Changes to a minibinder against a family 25 carbohydrate-binding protein

A tryptophan on a strand, flanked in sequence by an asparagine and an aspartate, marked the binding site on the target, a carbohydrate-binding family 25 protein from Eubacteriales. The binder was a helical protein of 92 residues. All structures were predicted, and the binding outcomes were computed from them rather than measured.

Target sequence: MDIRESHPTIDMRNNYSADESAGVTVYPTPITQGEHINVIYNGLLAKSGADGIWLHYGFGPHNNWHDVKDLKMFKTGRGWEHTFQVTDPTRLNFCFKDSANNWDNNNGLNWSFEIHHGKTY

Starting binder sequence: SDFELLTREFAKAVEKQKEAAAKGERPSHLRVFVNFLRWAQAFRRSGRLTKAEYKAFLRRLAGEVRELLRAQGGKSPVLARLLKRVRRLIRR

Predicted starting complex, target first:
Amino acid sequence: MDIRESHPTIDMRNNYSADESAGVTVYPTPITQGEHINVIYNGLLAKSGADGIWLHYGFGPHNNWHDVKDLKMFKTGRGWEHTFQVTDPTRLNFCFKDSANNWDNNNGLNWSFEIHHGKTY
Amino acid sequence: SDFELLTREFAKAVEKQKEAAAKGERPSHLRVFVNFLRWAQAFRRSGRLTKAEYKAFLRRLAGEVRELLRAQGGKSPVLARLLKRVRRLIRR
């Protein structure tokens, strides 16, 4: 009678996706080359009480970043945030670290956004 | 058993992060620790773990947190707070 796959499995994936963006807001989207964007972070490191958070970002393919930089984020009423100009025409990729190099890499996926060359409308 | 499932999946997740670290990738051990703590508590609350099984799992979790905290020089506020929280739960 029992369904072959009826074993109660630990639904660990649902908890991973409980935060829609994993605590990240990016504005504006879609990202246009040359624009300033704001990144706001309220994810794992913030919820765990980090005393400092750095945005770790780079450009290019999601699995081979170039021009990698760290930006110390500012804690505000909205969370940890930073605004910066996106000048590269490819992809923006990023994740976060705290002062002790604990990472929030979105379960290995990171965050990745296409950068549009841009017909502004 | 649910205890064996939880323990096996935890060990796999920790090993995956250690492998990522060895490759120079950016491991997310903290995500693993927080998620498995949450799942262990849910399993205990729903009766899927006995009290003894719950505490046995929490001791394993605390061991991994402590190991990583030591590897980071003992100066991670996030891991120190997590370790204290897990140890408090073991004592209850």
């Amino acid at each position: 009678m029992d369904i072959r796959e009826s074993h109660p499995t630990i639904d660990m994936r649902n908890n991973y996706s409980a935060d829609e963006s994993a605590g990240v807001t990016v504005y504006p989207t879609p990202i246009t080359q040359g624009e300033h964007i704001n990144v706001i972070y309220n994810g794992l490191l913030a919820k765990s009480g980090a005393d400092g958070i750095w945005l770790h970002y780079g450009f290019g393919p999601h699995n081979n970043w170039h021009d990698v930089k760290d930006l110390k984020m500012f804690k505000t009423g909205r969370g940890w945030e930073h605004t910066f100009q996106v000048t590269d025409p490819t992809r923006l990729n990023f994740c976060f670290k705290d002062s002790a190099n604990n990472w929030d890499n979105n379960n290995g996926l990171n965050w990745s956004f296409e950068i549009h060359h841009g017909k502004t409308y | 058993s649910d205890f064996e499932l939880l323990t096996r999946e935890f060990a796999k997740a920790v090993e995956k992060q250690k492998e990522a670290a060895a490759k120079g990738e950016r491991p997310s051990h903290l995500r693993v620790f927080v998620n498995f703590l949450r799942w262990a508590q849910a399993f205990r609350r729903s009766g899927r773990l006995t009290k003894a099984e719950y505490k046995a799992f929490l001791r394993r979790l605390a061991g991994e947190v402590r190991e990583l905290l030591r590897a980071q020089g003992g100066k991670s506020p996030v891991l120190a707070r997590l370790l204290k929280r897990v140890r408090r739960l073991i004592r209850r």

That tryptophan was W103. In the starting model, binder R26 lay against it and target H56, W65 and C95, while binder S28 hydrogen-bonded to its backbone. On the binder's second helix, L30, R31 and V34 gathered around target L44, and W39 and F43 met target I10. Binder Q72 and S76 hydrogen-bonded to target N102, and the fourth helix rested on target residues 48 to 51. Each mutant was built on the best design so far, called the reference, and compared with it.

Swapped into the starting design, L5R boosted predicted binding. Neither the leucine nor the arginine at this first-helix position held a steady contact with the target, so the contacts did not explain the gain. The mutant became the reference.

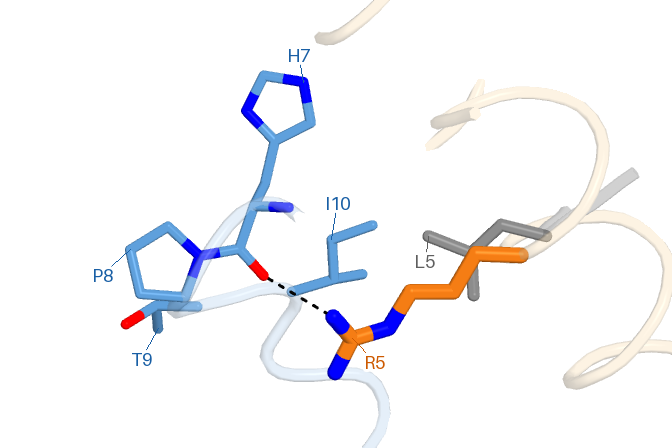
Binder L5R near target H7, P8, T9 and I10, with the old side chain in gray, the new one in orange and target residues in blue. In every panel, a dashed line is a polar contact in that particular model; the discussion ignores those that don't recur across predictions.

The binder with F36L was expected to bind far less avidly than the reference. Both side chains touched target M12 from the second helix, but the binder shifted its pose with leucine. The larger, flatter ring may have been needed to seat this helix. F36 was retained.

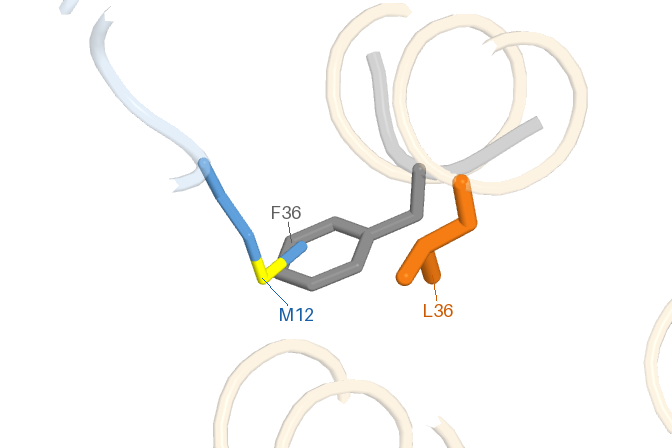
Binder F36L beside target M12.

D2N came out about equivalent to the reference in the prediction. The pose moved, but neither residue, at the start of the first helix, engaged the target steadily. The negative charge appeared dispensable, though removing it gained nothing, and the change was not kept.

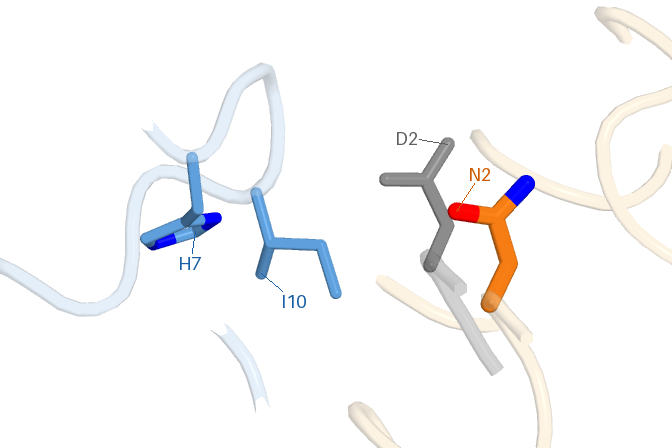
Binder D2N with target H7 and I10.

With D2G+L79K, the modelled interaction was severely undermined, and the binder could no longer be placed reliably. Binder D2 had made no lasting contact, and L79, on the fourth helix, had only grazed target N102. Glycine can loosen a helix, and lysine could have put a charge where the fold needed a nonpolar group, but the effects could not be separated. Both were dropped.

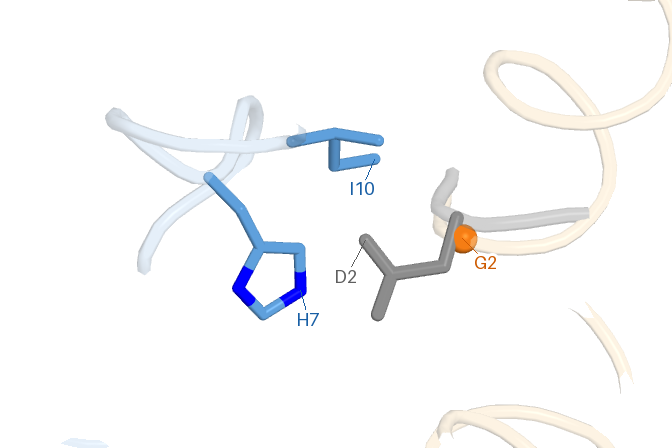
Binder D2G near target H7 and I10, with the mutant laid onto the reference pose.

Relative to the reference, S28W was predicted to strongly disfavor complex formation. The loop serine had hydrogen-bonded to the backbone of target W103, whereas the tryptophan mutant found no dependable binding position. A bulky indole probably could not fit where a small hydroxyl had approached the main chain so closely. S28 stayed.

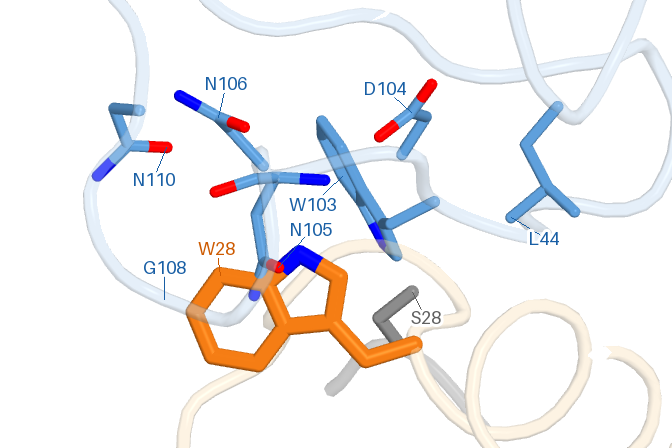
Binder S28W overlaid on the reference pose, among target L44, W103, D104 and N105.

L30S+V78Y gave a binder computed to be far looser than the reference, with no credible docked arrangement. Binder L30 had rested on target L44, and V78, on the fourth helix, had fitted against target S48 and A50. Serine may have left a gap, or tyrosine may have crowded a shallow surface. The pair was discarded without showing which mattered.

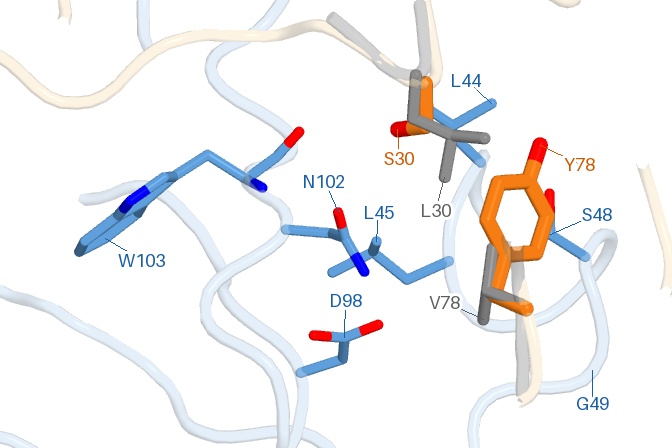
Binder L30S and V78Y overlaid on the reference pose, near target L44, L45, S48 and G49.

Introduced into the reference, R5H left predicted binding about the same. Like the arginine, the histidine had no persistent partner on the target, suggesting that this first-helix position did not require a full positive charge. R5 was carried on.

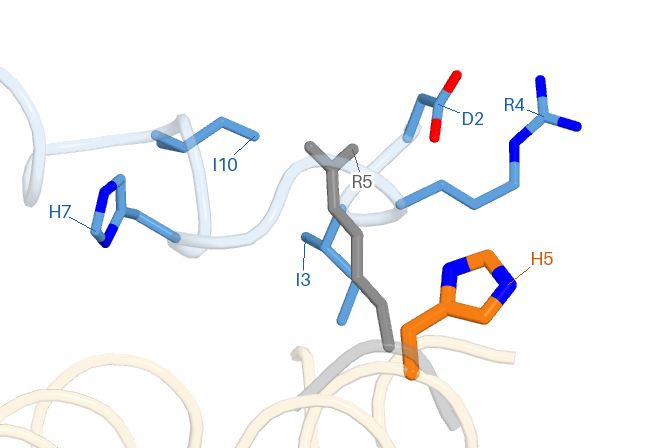
Binder R5H with target I3, R4, H7 and I10.

The binder with L30S alone was expected to bind much less avidly than the reference. It too lacked a reliable pose, so this change was sufficient for the kind of failure seen in L30S+V78Y, and the effect of V78Y remained unknown. Leucine against target L44 buried nonpolar surface on both sides, which a short, polar serine presumably could not do. L30 stayed.

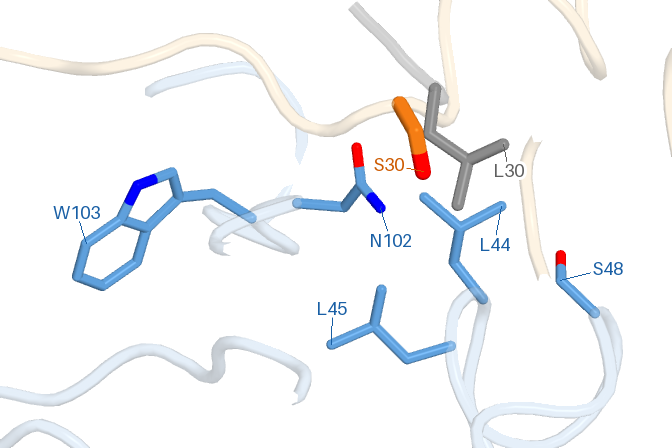
Binder L30S overlaid on the reference pose, facing target L44, L45 and S48.

S46A+P77V was computed to be better than the reference. On the second helix, S46 had no regular target contact, and its alanine replacement brushed target H7. Nearby, binder A42 gained contact with target I10. At the start of the fourth helix, V77 lay against target D51 as the proline had. Alanine might have steadied its helix, and valine might have eased a backbone constraint, but neither was tested alone. Both were carried into the new reference.

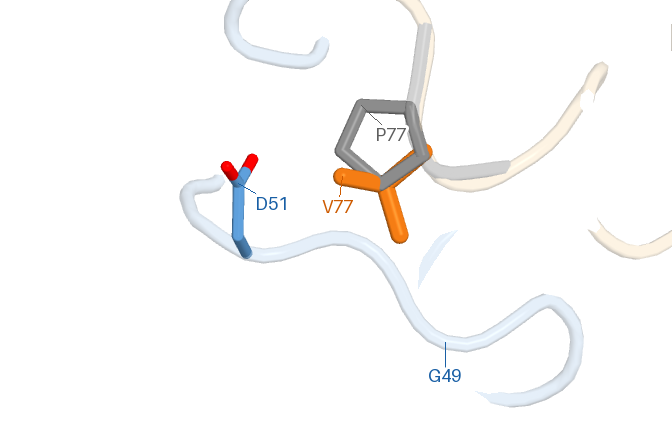
Binder P77V beside target G49 and D51.

With W39Y, the predicted interaction was essentially undisturbed. The tryptophan on the second helix had covered target I10, M12 and N15, and tyrosine kept I10 and M12 while giving up N15. Either aromatic ring seemed able to cover the nonpolar part of this loop. The reference kept W39.

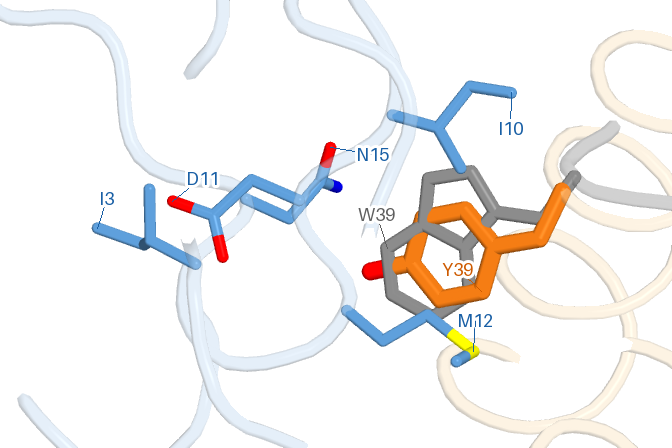
Binder W39Y against target I10, M12 and N15.

Compared with the reference, R26L+S76I was predicted to make complex formation far less favorable, and no trustworthy pose emerged. Binder R26 had reached target H56, W65, C95 and W103, with a backbone hydrogen bond to target N105, while S76 had hydrogen-bonded to target N102. Leucine lacks the length and the flat, charged tip that suit arginine to aromatic rings, and isoleucine has no hydroxyl. Either loop change could have been responsible, and neither was kept.

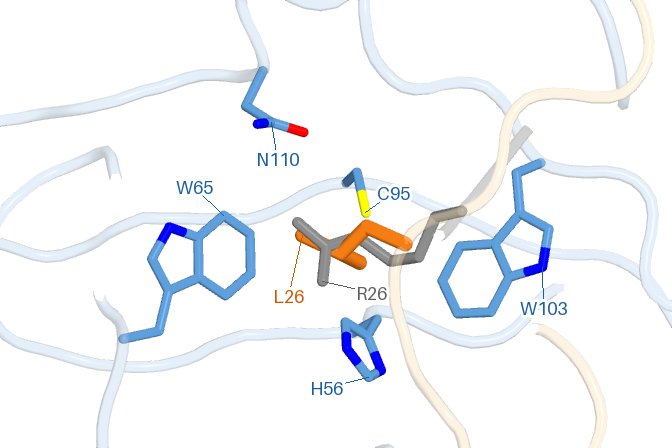
Binder R26L with target H56, W65, C95 and W103.

N35L+R45Y yielded a binder that was likely much looser than the reference, according to the model. On the second helix, N35 had only skimmed target N15, and R45 had been free of steady contacts. In the shifted pose, L35 met target Y27, H36, I37 and T83, and Y45 met target T76 and G77. Binder R31 picked up target Y16, but A42 and F43 both left target I10. The added hydrophobic groups may have favored another surface at the expense of the original fit. The pair was set aside.

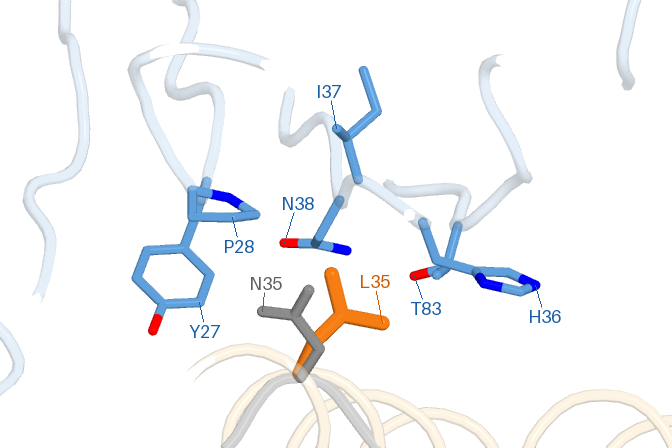
Binder N35L near target Y27, H36, I37 and T83, with the earlier binder laid onto the new pose.

Placed in the reference, R31E+R38Y impaired predicted binding. Both positions lay on the second helix. R31 had formed a salt bridge with target D104 while touching target L44 and N107. Glutamate still touched L44 and N107 and hydrogen-bonded to the N107 backbone, but it put a negative charge close to D104. Y38 reached target N15, where the arginine had held no steady contact, and binder V34 gained target Y16. Charge repulsion was a plausible cause, although R31E was not isolated. Both arginines stayed.

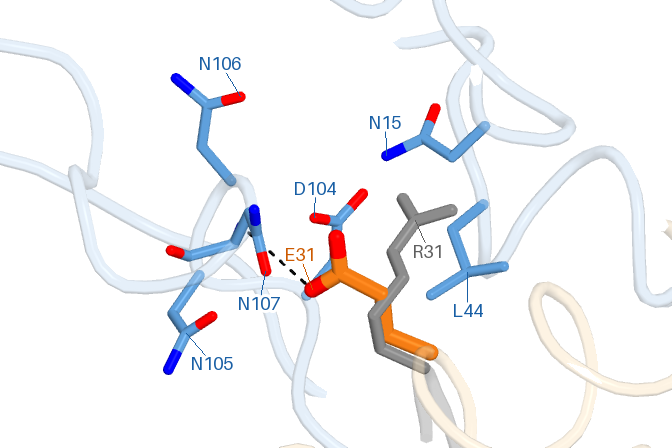
Binder R31E near target L44, D104 and N107.

The binder with L79M was expected to bind more avidly than the reference. Leucine and methionine alike made only glancing contact with target N102, which left the gain unexplained. A flexible side chain that was still nonpolar might have settled the fourth helix better. This mutant became the reference.

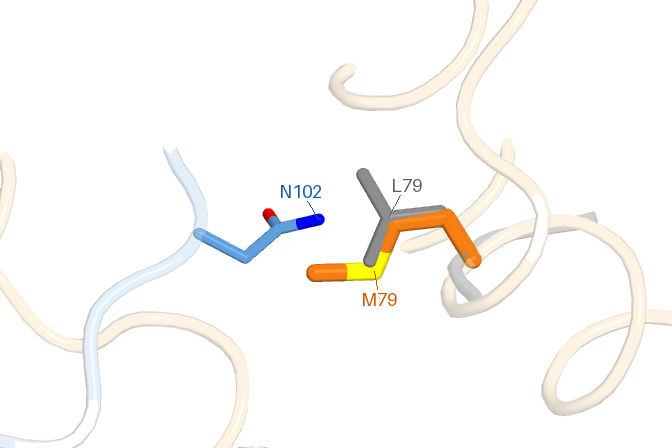
Binder L79M beside target N102.

L6Y+Q72V came out far worse than the reference in the prediction. Binder L6, on the first helix, had lightly touched target M12, and Q72, on the third, had hydrogen-bonded to target N102. Neither replacement kept a steady contact. The pose moved, separating binder R26 from target W65 and binder A42 from target I10. Valine's inability to replace the amide's hydrogen bond may have contributed, as may the bulk of tyrosine. Both were dropped.

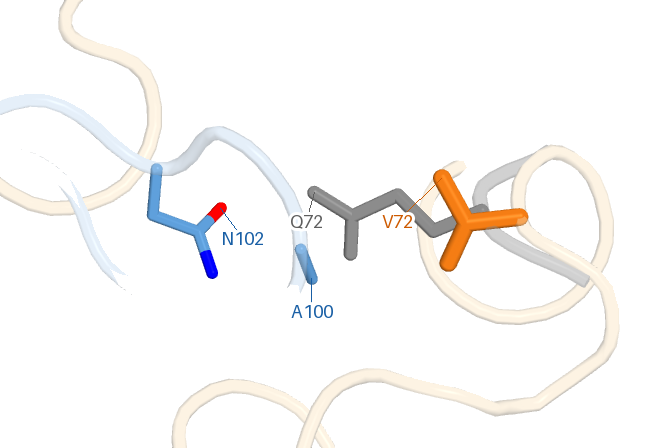
Binder Q72V with target A100 and N102.

With R5F, the modelled interaction was about as strong as before. In this reference, R5 lay against target M1, S6 and M12 and hydrogen-bonded to S6. Phenylalanine kept only M12, which binder L6 and F36 now also packed against, and the salt bridge from binder R31 to target D104 disappeared. Extra nonpolar contact may have offset the polar losses. R5 was retained.

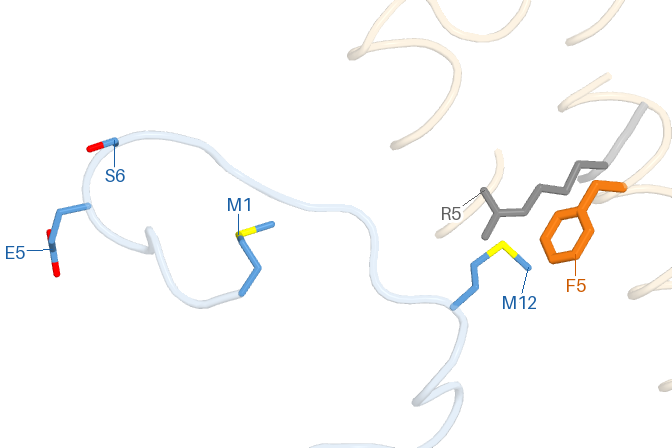
Binder R5F among target M1, E5, S6 and M12.

Relative to the reference, P27F+L30Q was predicted to disfavor the complex heavily. Loop position 27 made only marginal contact with target W103 as either residue. Q30 still touched target L44 and added a hydrogen bond to target S48, while binder R26 gained one to target H56. These bonds did not rescue the mutant. A polar group against L44 could have been costly, consistent with L30S, but losing the proline may also have loosened the loop. Neither change was kept.

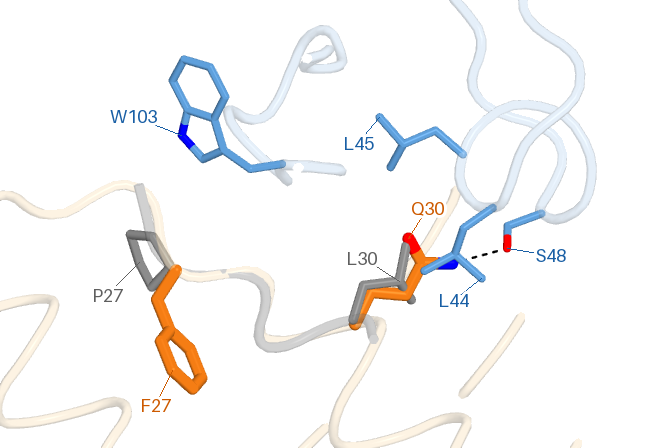
Binder L30Q and P27F near target L44, L45, S48 and W103.

The best design overall carried L5R+S46A+P77V+L79M. It was predicted to bind far better than the starting design, with a confidently modelled interface.

Final binder sequence: SDFERLTREFAKAVEKQKEAAAKGERPSHLRVFVNFLRWAQAFRRAGRLTKAEYKAFLRRLAGEVRELLRAQGGKSVVMARLLKRVRRLIRR

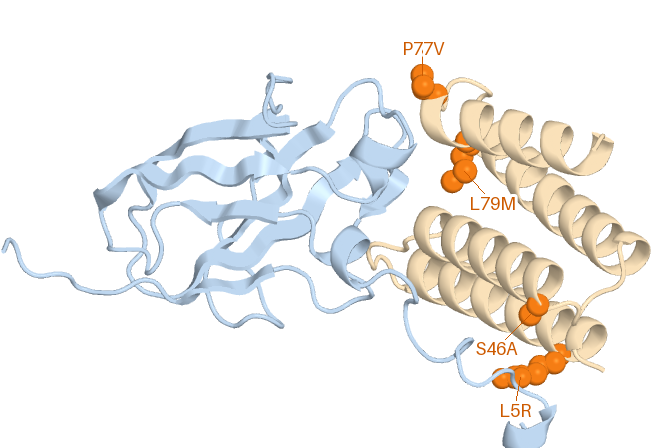
The whole final complex, with the target in pale blue, the binder in pale orange and the side chains that differ from the start as orange spheres.

The predictions favored a binder with a nonpolar side chain, here L30, against target L44 and a small hydrogen-bonding one, S28, at the backbone of target W103. Over target I10 and M12 they favored aromatic residues: phenylalanine rather than leucine at binder position 36, and tryptophan or tyrosine at 39, with F43 alongside. Evidence from paired changes also supported keeping binder R26 against the target's aromatic cluster, a positive R31 beside target D104, polar Q72 and S76 at target N102, and a compact V78 against target S48 and A50.

The predicted gains came at the margins, from methionine at binder position 79, alanine at 46 together with valine at 77, and arginine at 5, where histidine and phenylalanine did about as well. The models argued against a small polar residue at 30 and bulk at 28 and, less directly, against a negative charge facing target D104, lysine at 79, and hydrophobic replacements at 35 and 45.